# Fitting a nanobody to a HicA-like toxin

Target, a HicA-like toxin: MPKRTEVIKKIEKAAKAHHMSFTIKRRGSNHDIYTLDGLMVPVGRHVEFTQRYAETVYKECETKLGKGWWR

Starting binder, a 118-residue nanobody: EVQLVESGGGLVQPGGSLRLSCAASGYTGEFLYMGWYRQAPGKGREFVAAIFEDGVTLYADSVKGRFTISRDNSKNTVYLQMNSLRAEDTAVYYCAANLLSPDPKTYWGQGTQVTVSS

Structure prediction before any mutation:
């Protein structure tokens, strides 16, 4: 199962490869809001991510990083 | 099944105003935010404004002071009041909604055209 930090780093790496920013915009009580080149990407504050949850976060990035980018 | 229906787009002169509406249906839980993105021809989709479940609003720098997002608490409807419109605001405007859980997924509307032309 991927960890939260691993999910964030994977998106950061892909964003860098696409010359896009991926930065924290807002820290909420239950979610952090990142921006990916202007796209808001909510990321939960869970200690441990399930594979399904990690995939939902990756899919949120597809409009910027490409369909299936995370496979 | 979540559906988002936008309305209020159209043709307007520079300096004019439009009010966009987005009604959510098929959704009985809580959302993290509802908001608006826009996409001009040949450009990527960009963030415009959002209102979160706790009432906090966020705006793109390019629209601050001109656009206002609001929400009708009784109807799952959000509005975007667009004032002092400029040619650069011309785009298809998309409503977006993100559900709190268990599946944090953004749902998109079909888009409504806003054209600012003299």
């Amino acid at each position: 199962m991927p960890k939260r930090t691993e999910v964030i780093k994977k998106i950061e790496k892909a964003a860098k490869a696409h010359h896009m920013s991926f930065t924290i915009k807002r820290r909420g009580s239950n979610h952090d809001i990142y921006t990916l080149d202007g796209l808001m990407v909510p990321v939960g504050r869970h200690v441990e991510f399930t594979q399904r949850y990690a995939e939902t976060v990756y899919k949120e990035c597809e409009t910027k990083l490409g369909k299936g980018w995370w496979r | 099944e979540v559906q988002l229906v936008e309305s209020g787009g159209g043709l307007v002169q520079p300096g004019g105003s439009l009010r966009l509406s987005c009604a959510a249906s098929g959704y009985t839980g809580e959302f993290l935010y509802m908001g608006w993105y826009r996409q001009a021809p040949g450009k990527g989709r960009e963030f415009v404004a959002a209102i979160f479940e706790d009432g906090v609003t966020l705006y793109a720098d390019s629209v601050k002071g001109r656009f206002t997002i609001s929400r009708d608490n009784s109807k799952n409807t959000v509005y975007l009041q667009m004032n002092s419109l400029r040619a650069e605001d011309t785009a298809v405007y998309y409503c977006a909604a993100n559900l709190l859980s268990p599946d944090p997924k953004t749902y998109w509307g079909q888009g409504t055209q806003v054209t600012v032309s003299s």

The site has a strand face, including target Lys25, Arg26, His31, Ile33, Leu39, Met40 and Pro42, and a helical side bearing Arg52, Tyr53, Thr56, Glu60 and Lys64. The binder's CDR1 and CDR2 meet the strands, CDR3 extends to the helical side, and framework residues cover target Gly38 to Met40.

All structures and binding outcomes here come from prediction, not measurement. Each step mutates the parent, meaning the best design so far. Mutations always refer to the binder, which is numbered sequentially rather than by an antibody scheme.

## The CDR1 and CDR2 margins

Step 1 makes E30S in CDR1, and the variant is predicted to bind about as well as the parent. Neither glutamate nor serine keeps a steady contact with the target, so the charge here seems to matter little. The parent stays.

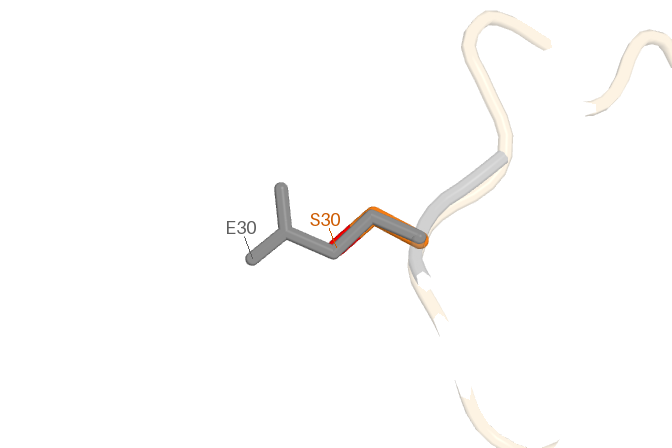
E30S, with no target residue near enough to draw; in the close-ups the old side chain is gray, the new one orange and target residues blue. In every panel, a dashed line is a polar contact in that particular model; the description keeps to bonds found in a majority of the models.

Step 2 applies T57L and L58Y in CDR2, which together are predicted to favor binding. Position 57 has no steady contact before or after. Leu58 rests against target Lys25, whereas the broader Tyr58 also reaches Arg26 and Met40. Binder Glu53 gains a salt bridge to target Arg26, and CDR3 trades its bridge to Arg52 for contacts with His31 and Val47. The wider coverage may help, but neither mutation can be credited alone. This variant becomes the parent.

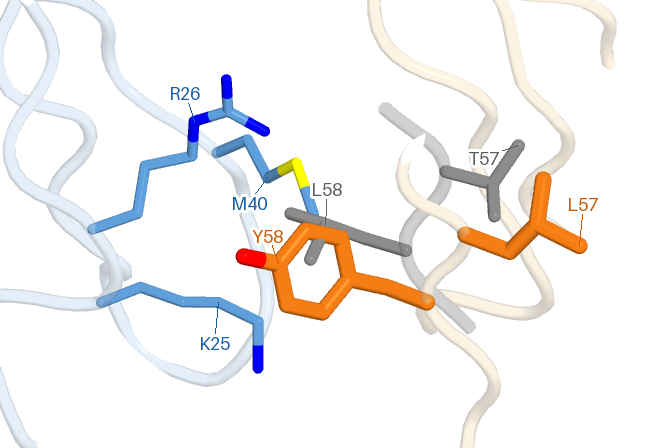
T57L and L58Y, with target Lys25, Arg26 and Met40.

## CDR3 and the surface around target His31

Step 3 pairs L32Y in CDR1 with S101Y in CDR3, and predicted affinity declines. Leu32 lies against target His31 and Pro42; tyrosine keeps His31 but exchanges Pro42 for Ile33. Tyr101 meets target Asn30, giving up the backbone hydrogen bond that Ser101 makes to His31. Either ring may be too bulky for the original fit, and both are discarded.

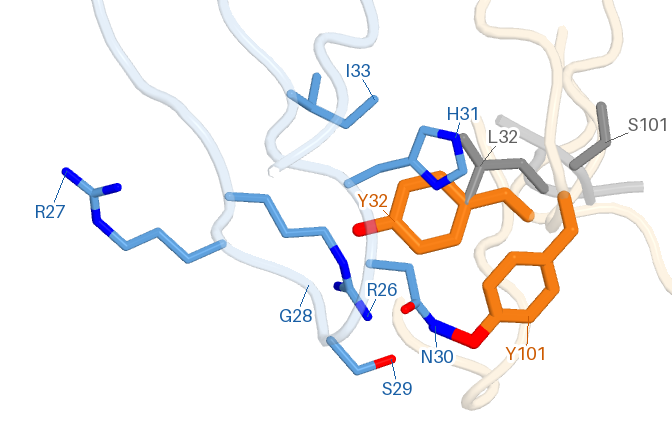
L32Y and S101Y, with target residues including Asn30, His31 and Ile33.

In step 4, P102V leaves the modelled hold on the target about as it was. Like proline, valine touches target Val47 and hydrogen-bonds through its backbone to Tyr53. A small nonpolar side chain appears sufficient, even without proline's rigid ring. The parent keeps Pro102.

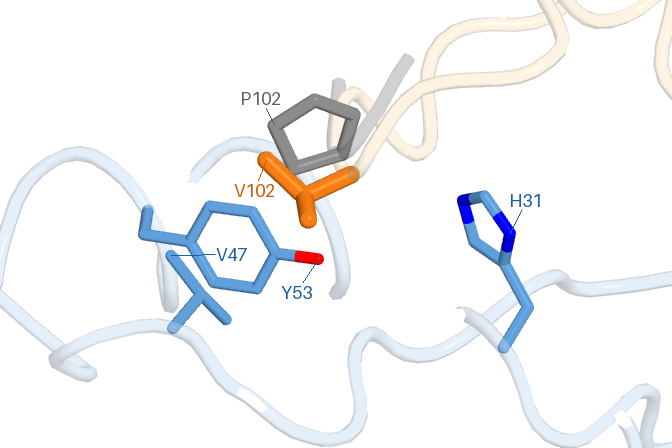
P102V, with target His31, Val47 and Tyr53.

Step 5 introduces L32N, which is expected to bind less well than the parent. Asparagine only grazes target His31 and loses Pro42, and small contact gains elsewhere are offset by losses. Leucine's nonpolar branch probably fits between these two rings better than a polar amide does, and it is retained.

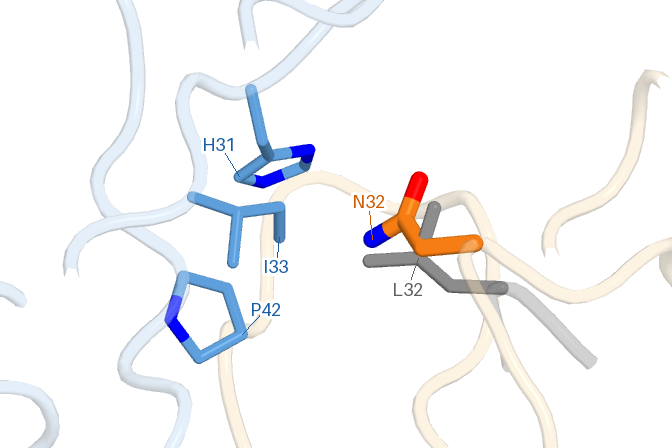
L32N, with target His31, Ile33 and Pro42.

Step 6 combines D54W and P104E, which are predicted to disfavor binding strongly. The variant cannot be placed reliably, so only the old contacts offer clues. In the parent, Asp54 forms a salt bridge with target Arg26, and Pro104 nestles against Tyr53, Thr56 and Val57. Removing a charge pair could be costly, as could putting an acid on that largely nonpolar patch. Neither mutation is kept.

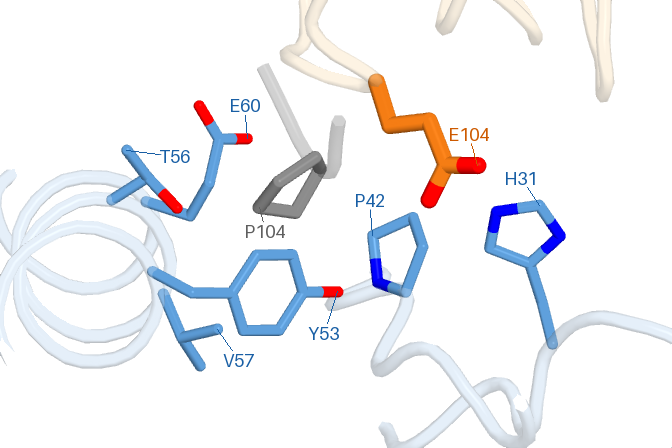
P104E, with the variant laid onto the parent's pose beside target Tyr53, Thr56, Val57 and Glu60.

Step 7 joins L32Y to D103T, and computed affinity falls below the parent's. Tyr32 now contacts only target Ile33, while binder Leu100 takes up His31 and Pro42. Thr103 sits against target Tyr53 and Thr56, where aspartate only brushes Thr56, but binder residues 101 and 102 lose their backbone hydrogen bonds. The pair is dropped. Every replacement of Leu32 so far loses Pro42, a plausible shared cause.

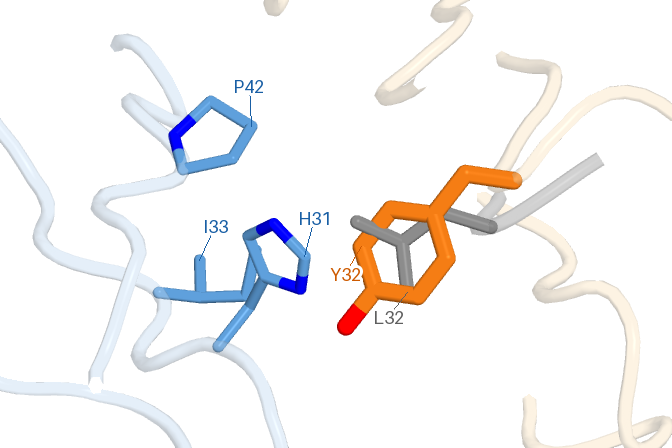
L32Y, with target His31, Ile33 and Pro42.

## CDR2 on the strand face

In step 8, F52W loosens the predicted hold on the target. Phe52 lies across target Arg26, Ile33 and Met40, while the tryptophan variant has no dependable bound arrangement. The larger double ring may not fit a space that suits phenylalanine, so Phe52 stays.

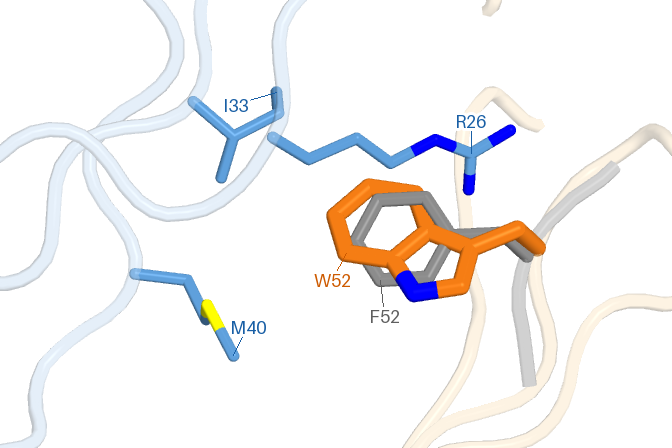
F52W, with target Arg26, Ile33 and Met40.

Step 9 makes Y58E and K105R, and the variant is predicted to bind more weakly. Glu58 forms a salt bridge with target Lys25 but gives up tyrosine's contacts with Arg26 and Met40; binder Glu53 also loses its bridge. Lys105 skims target Glu60, whereas Arg105 leans on Thr56. The variant is set aside. An exposed charge pair, competing with water, may not repay lost packing.

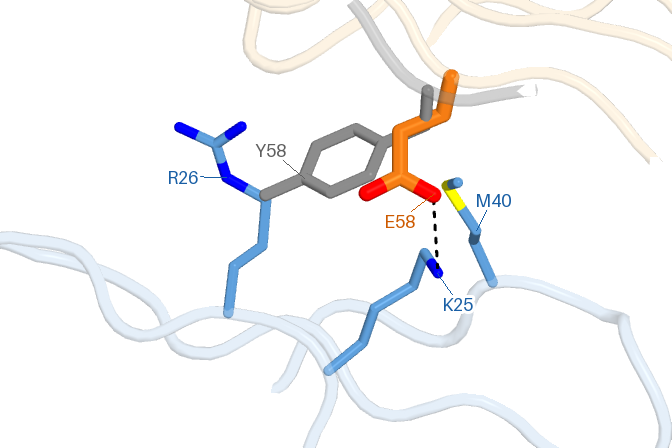
Y58E, with target Lys25, Arg26 and Met40.

## Around target Met40 and Pro42

Step 10 applies N98H in CDR3, which is predicted to favor binding. Asparagine hardly reaches target Pro42 and Glu60, but histidine settles against Pro42. The rest of the loop adjusts: Leu100 meets target His31 and Asp103 regains its bridge to Arg52, while residues 101 and 102 release their contacts. As the only mutation, N98H earns the credit, plausibly because a flat ring stacks well on proline. This variant is the new parent.

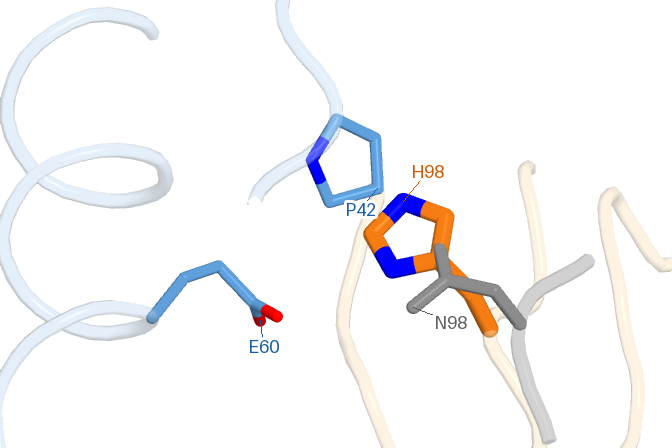
N98H, with target Pro42 and Glu60.

Step 11 pairs Y33G with L100M, and predicted affinity drops sharply. No reliable complex emerges. In the parent, Tyr33 covers target Met40 and Leu100 touches His31. Glycine removes an entire ring and frees the backbone, which looks more disruptive than exchanging leucine for methionine, though the effects are not separated. Both are discarded.

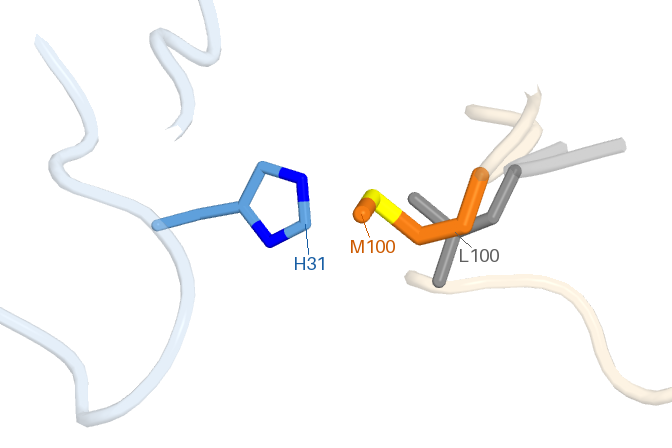
L100M, with the variant laid onto the parent's pose beside target His31.

In step 12, Y33L and Y58Q leave the modelled hold much looser. Leu33 makes only glancing contact with target Ile33 and Met40. Gln58 keeps Lys25 and exchanges Arg26 for Met40, while CDR3 returns to its earlier contacts, losing the Arg52 bridge. Leucine may be too short to replace the ring over Met40, although glutamine could share the blame. The parent stands.

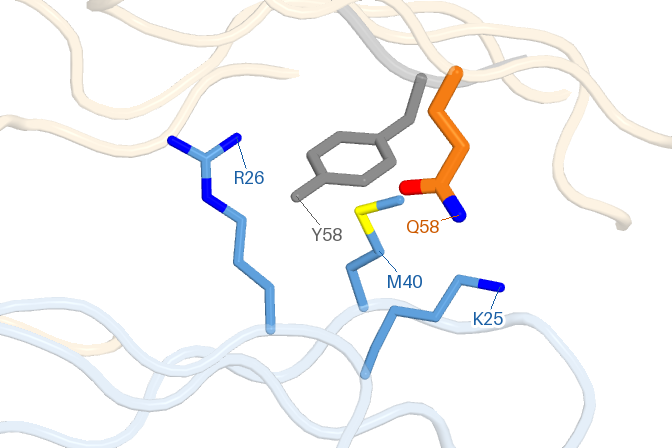
Y58Q, with target Lys25, Arg26 and Met40.

Step 13 makes Y33I and H98Q, giving a variant expected to bind less well. Ile33 only brushes target Ile33, Met40 and Pro42. Gln98 hydrogen-bonds to the backbone of Met40 but loses histidine's contact with Pro42. Binder Ala50 and Phe52 also leave Met40, as Tyr58 reaches it. The new bond apparently cannot make up for two missing rings, and neither mutation is kept.

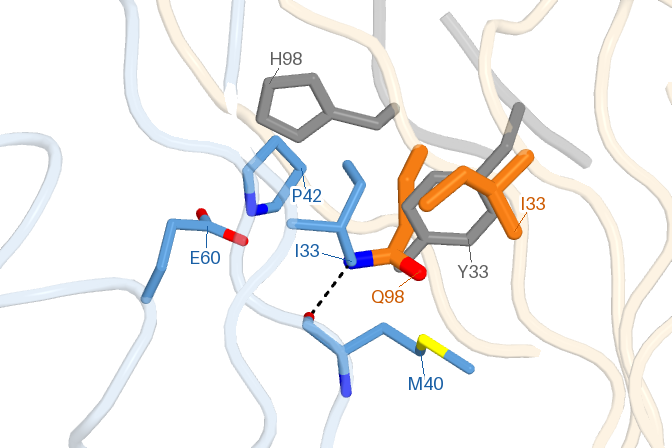
Y33I and H98Q, with target Ile33, Met40, Pro42 and Glu60.

## CDR1 and CDR2 beside target Lys25 and Arg26

Step 14 combines F31Y with Y58L, and together they are predicted to favor binding. Binder position 31 has no steady target contact with either ring. Leu58, the starting residue restored, touches target Arg26 but not Lys25. Elsewhere, binder Phe47 gains a backbone hydrogen bond to Gly38, Val56 meets Arg26 and His98 reaches Glu60, while Ala50 and Phe52 leave Met40. The binder may seat slightly differently, though the contacts do not reveal which mutation is responsible. This variant becomes the parent, showing that tyrosine at 58 is dispensable.

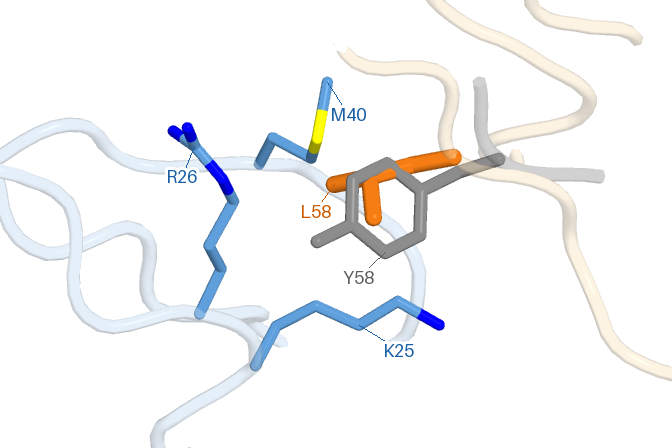
Y58L, with target Lys25, Arg26 and Met40.

Step 15 introduces Y33F and Y59H, and computed affinity declines steeply. Phe33 still covers target Met40 and adds Pro42, while His59 loses tyrosine's faint contact with Lys25. Binder Phe47 loses its bond to target Gly38, Leu58 leaves Arg26 and Asp103 leaves Thr56. These scattered losses suggest a shifted fit, and the pair is dropped.

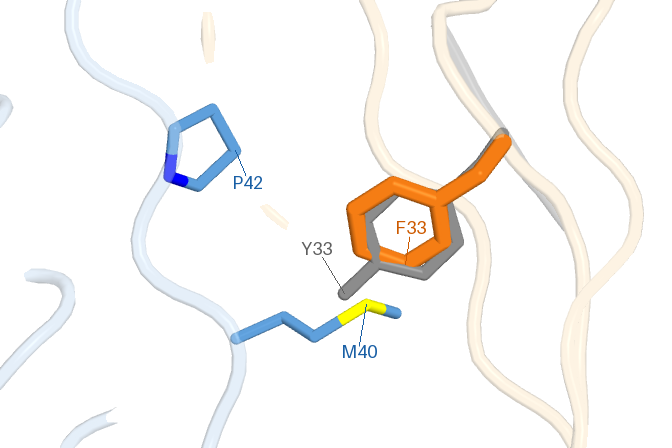
Y33F, with target Met40 and Pro42.

In step 16, Y33F with Y59D also leaves the predicted hold far looser. Phe33 keeps target Met40, Asp59 has no steady contact, and binder Asp103 again leaves Thr56. Such modest changes do not explain so large a decline. The hydroxyl of Tyr33 may matter, or position 59 may need a large ring to support CDR2. The parent keeps both tyrosines.

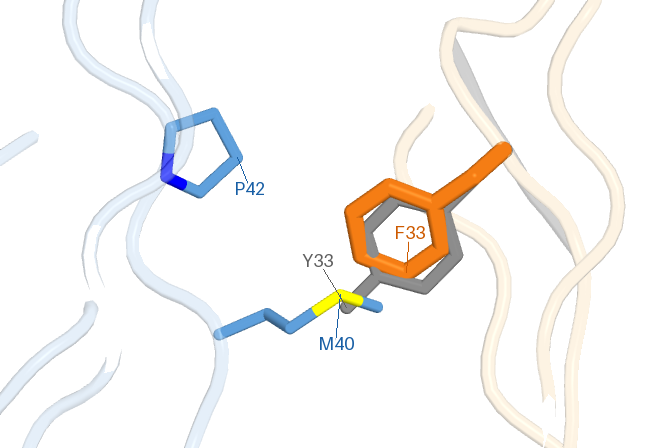
Y33F, with target Met40 and Pro42.

Step 17 makes F52Y and L100A, and the variant is predicted to bind much more weakly. Its position on the target is uncertain. Tyrosine adds a hydroxyl where Phe52 meets target Arg26 and Ile33, and alanine removes most of the side chain that touches His31. Crowding, lost packing or both could be responsible, and neither mutation is retained.

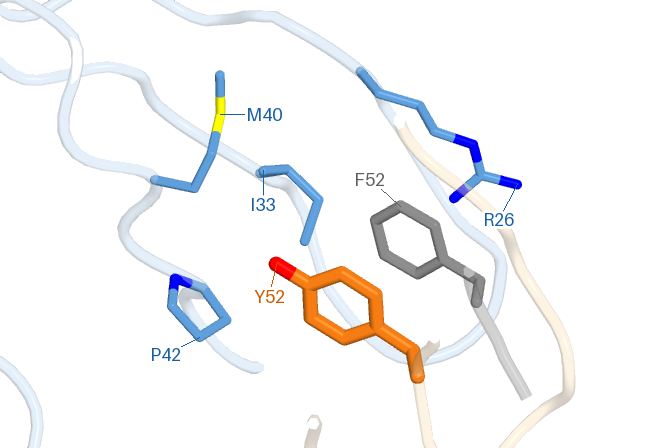
F52Y, with target Arg26, Ile33, Met40 and Pro42.

Step 18 applies F52Q, which is predicted to disfavor binding strongly. Again no trustworthy complex is found. A flexible polar amide is probably a poor substitute for a flat nonpolar ring against target Ile33 and the long side chain of Arg26. With the tryptophan result, this suggests that both size and chemistry matter. Phe52 stays.

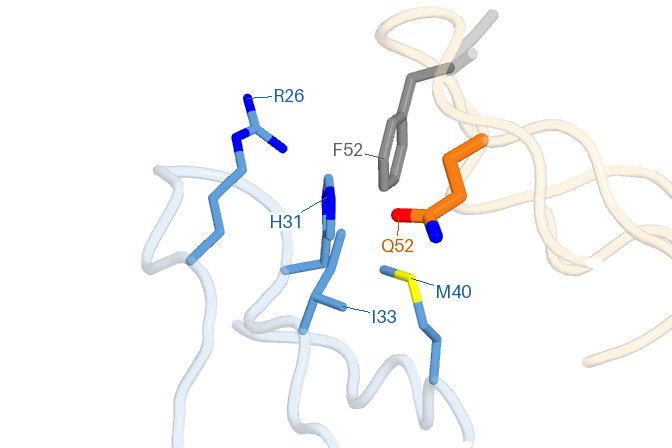
F52Q, with target Arg26, His31, Ile33 and Met40.

Step 19 makes Y59F, and predicted affinity is essentially unchanged. Either ring just grazes target Lys25, so this hydroxyl seems unnecessary. That leaves open whether steps 15 and 16 suffer from losing the ring at 59 or the hydroxyl at 33. The parent is retained.

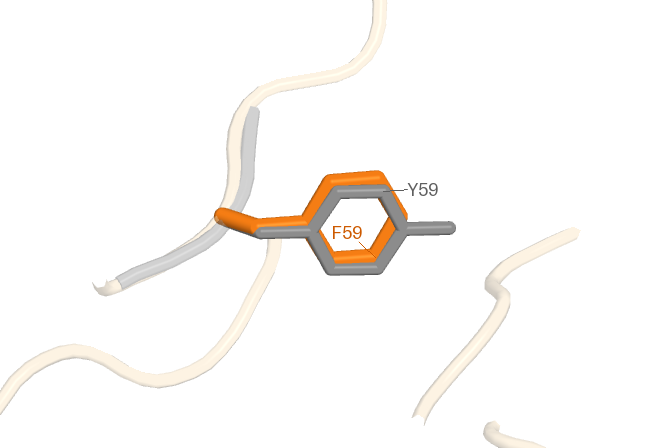
Y59F, with no target residue near enough to draw.

## The whole interface

The best design is the variant from step 14: EVQLVESGGGLVQPGGSLRLSCAASGYTGEYLYMGWYRQAPGKGREFVAAIFEDGVLLYADSVKGRFTISRDNSKNTVYLQMNSLRAEDTAVYYCAAHLLSPDPKTYWGQGTQVTVSS

It differs from the start by F31Y, T57L and N98H. It is predicted to bind far better, and its interface is modelled with confidence. Of the three mutations, only N98H is tested alone or contacts the target steadily.

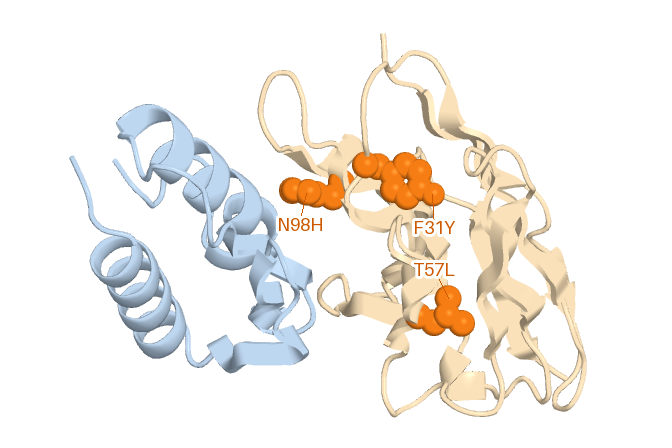
The final complex, with the target pale blue, the binder pale orange and side chains that differ from the start as orange spheres.

On the strand face, the predictions favor closely fitted nonpolar and aromatic side chains: binder Phe52 against target Arg26 and Ile33, Leu32 between His31 and Pro42, and His98 against Pro42 and Glu60. They also favor keeping Tyr33 over target Met40, Leu100 at His31 and leucine or tyrosine at 58, although that evidence comes from paired mutations.

Around this core, the favored design has acids facing the target's arginines, Asp54 at Arg26 and Asp103 at Arg52, and a compact Pro104 against Tyr53 and Thr56. Binder Tyr37, Phe47 and Trp108 cover target Gly38 to Met40, while Arg45 and Thr106 hydrogen-bond to Lys64 and Glu60, respectively; these five positions are untested.

The predictions tolerate Ser30, Val102 and Phe59. They argue against a larger ring or a polar amide at 32 or 52, against replacing Tyr33, and against giving up established packing for a single new salt bridge or hydrogen bond.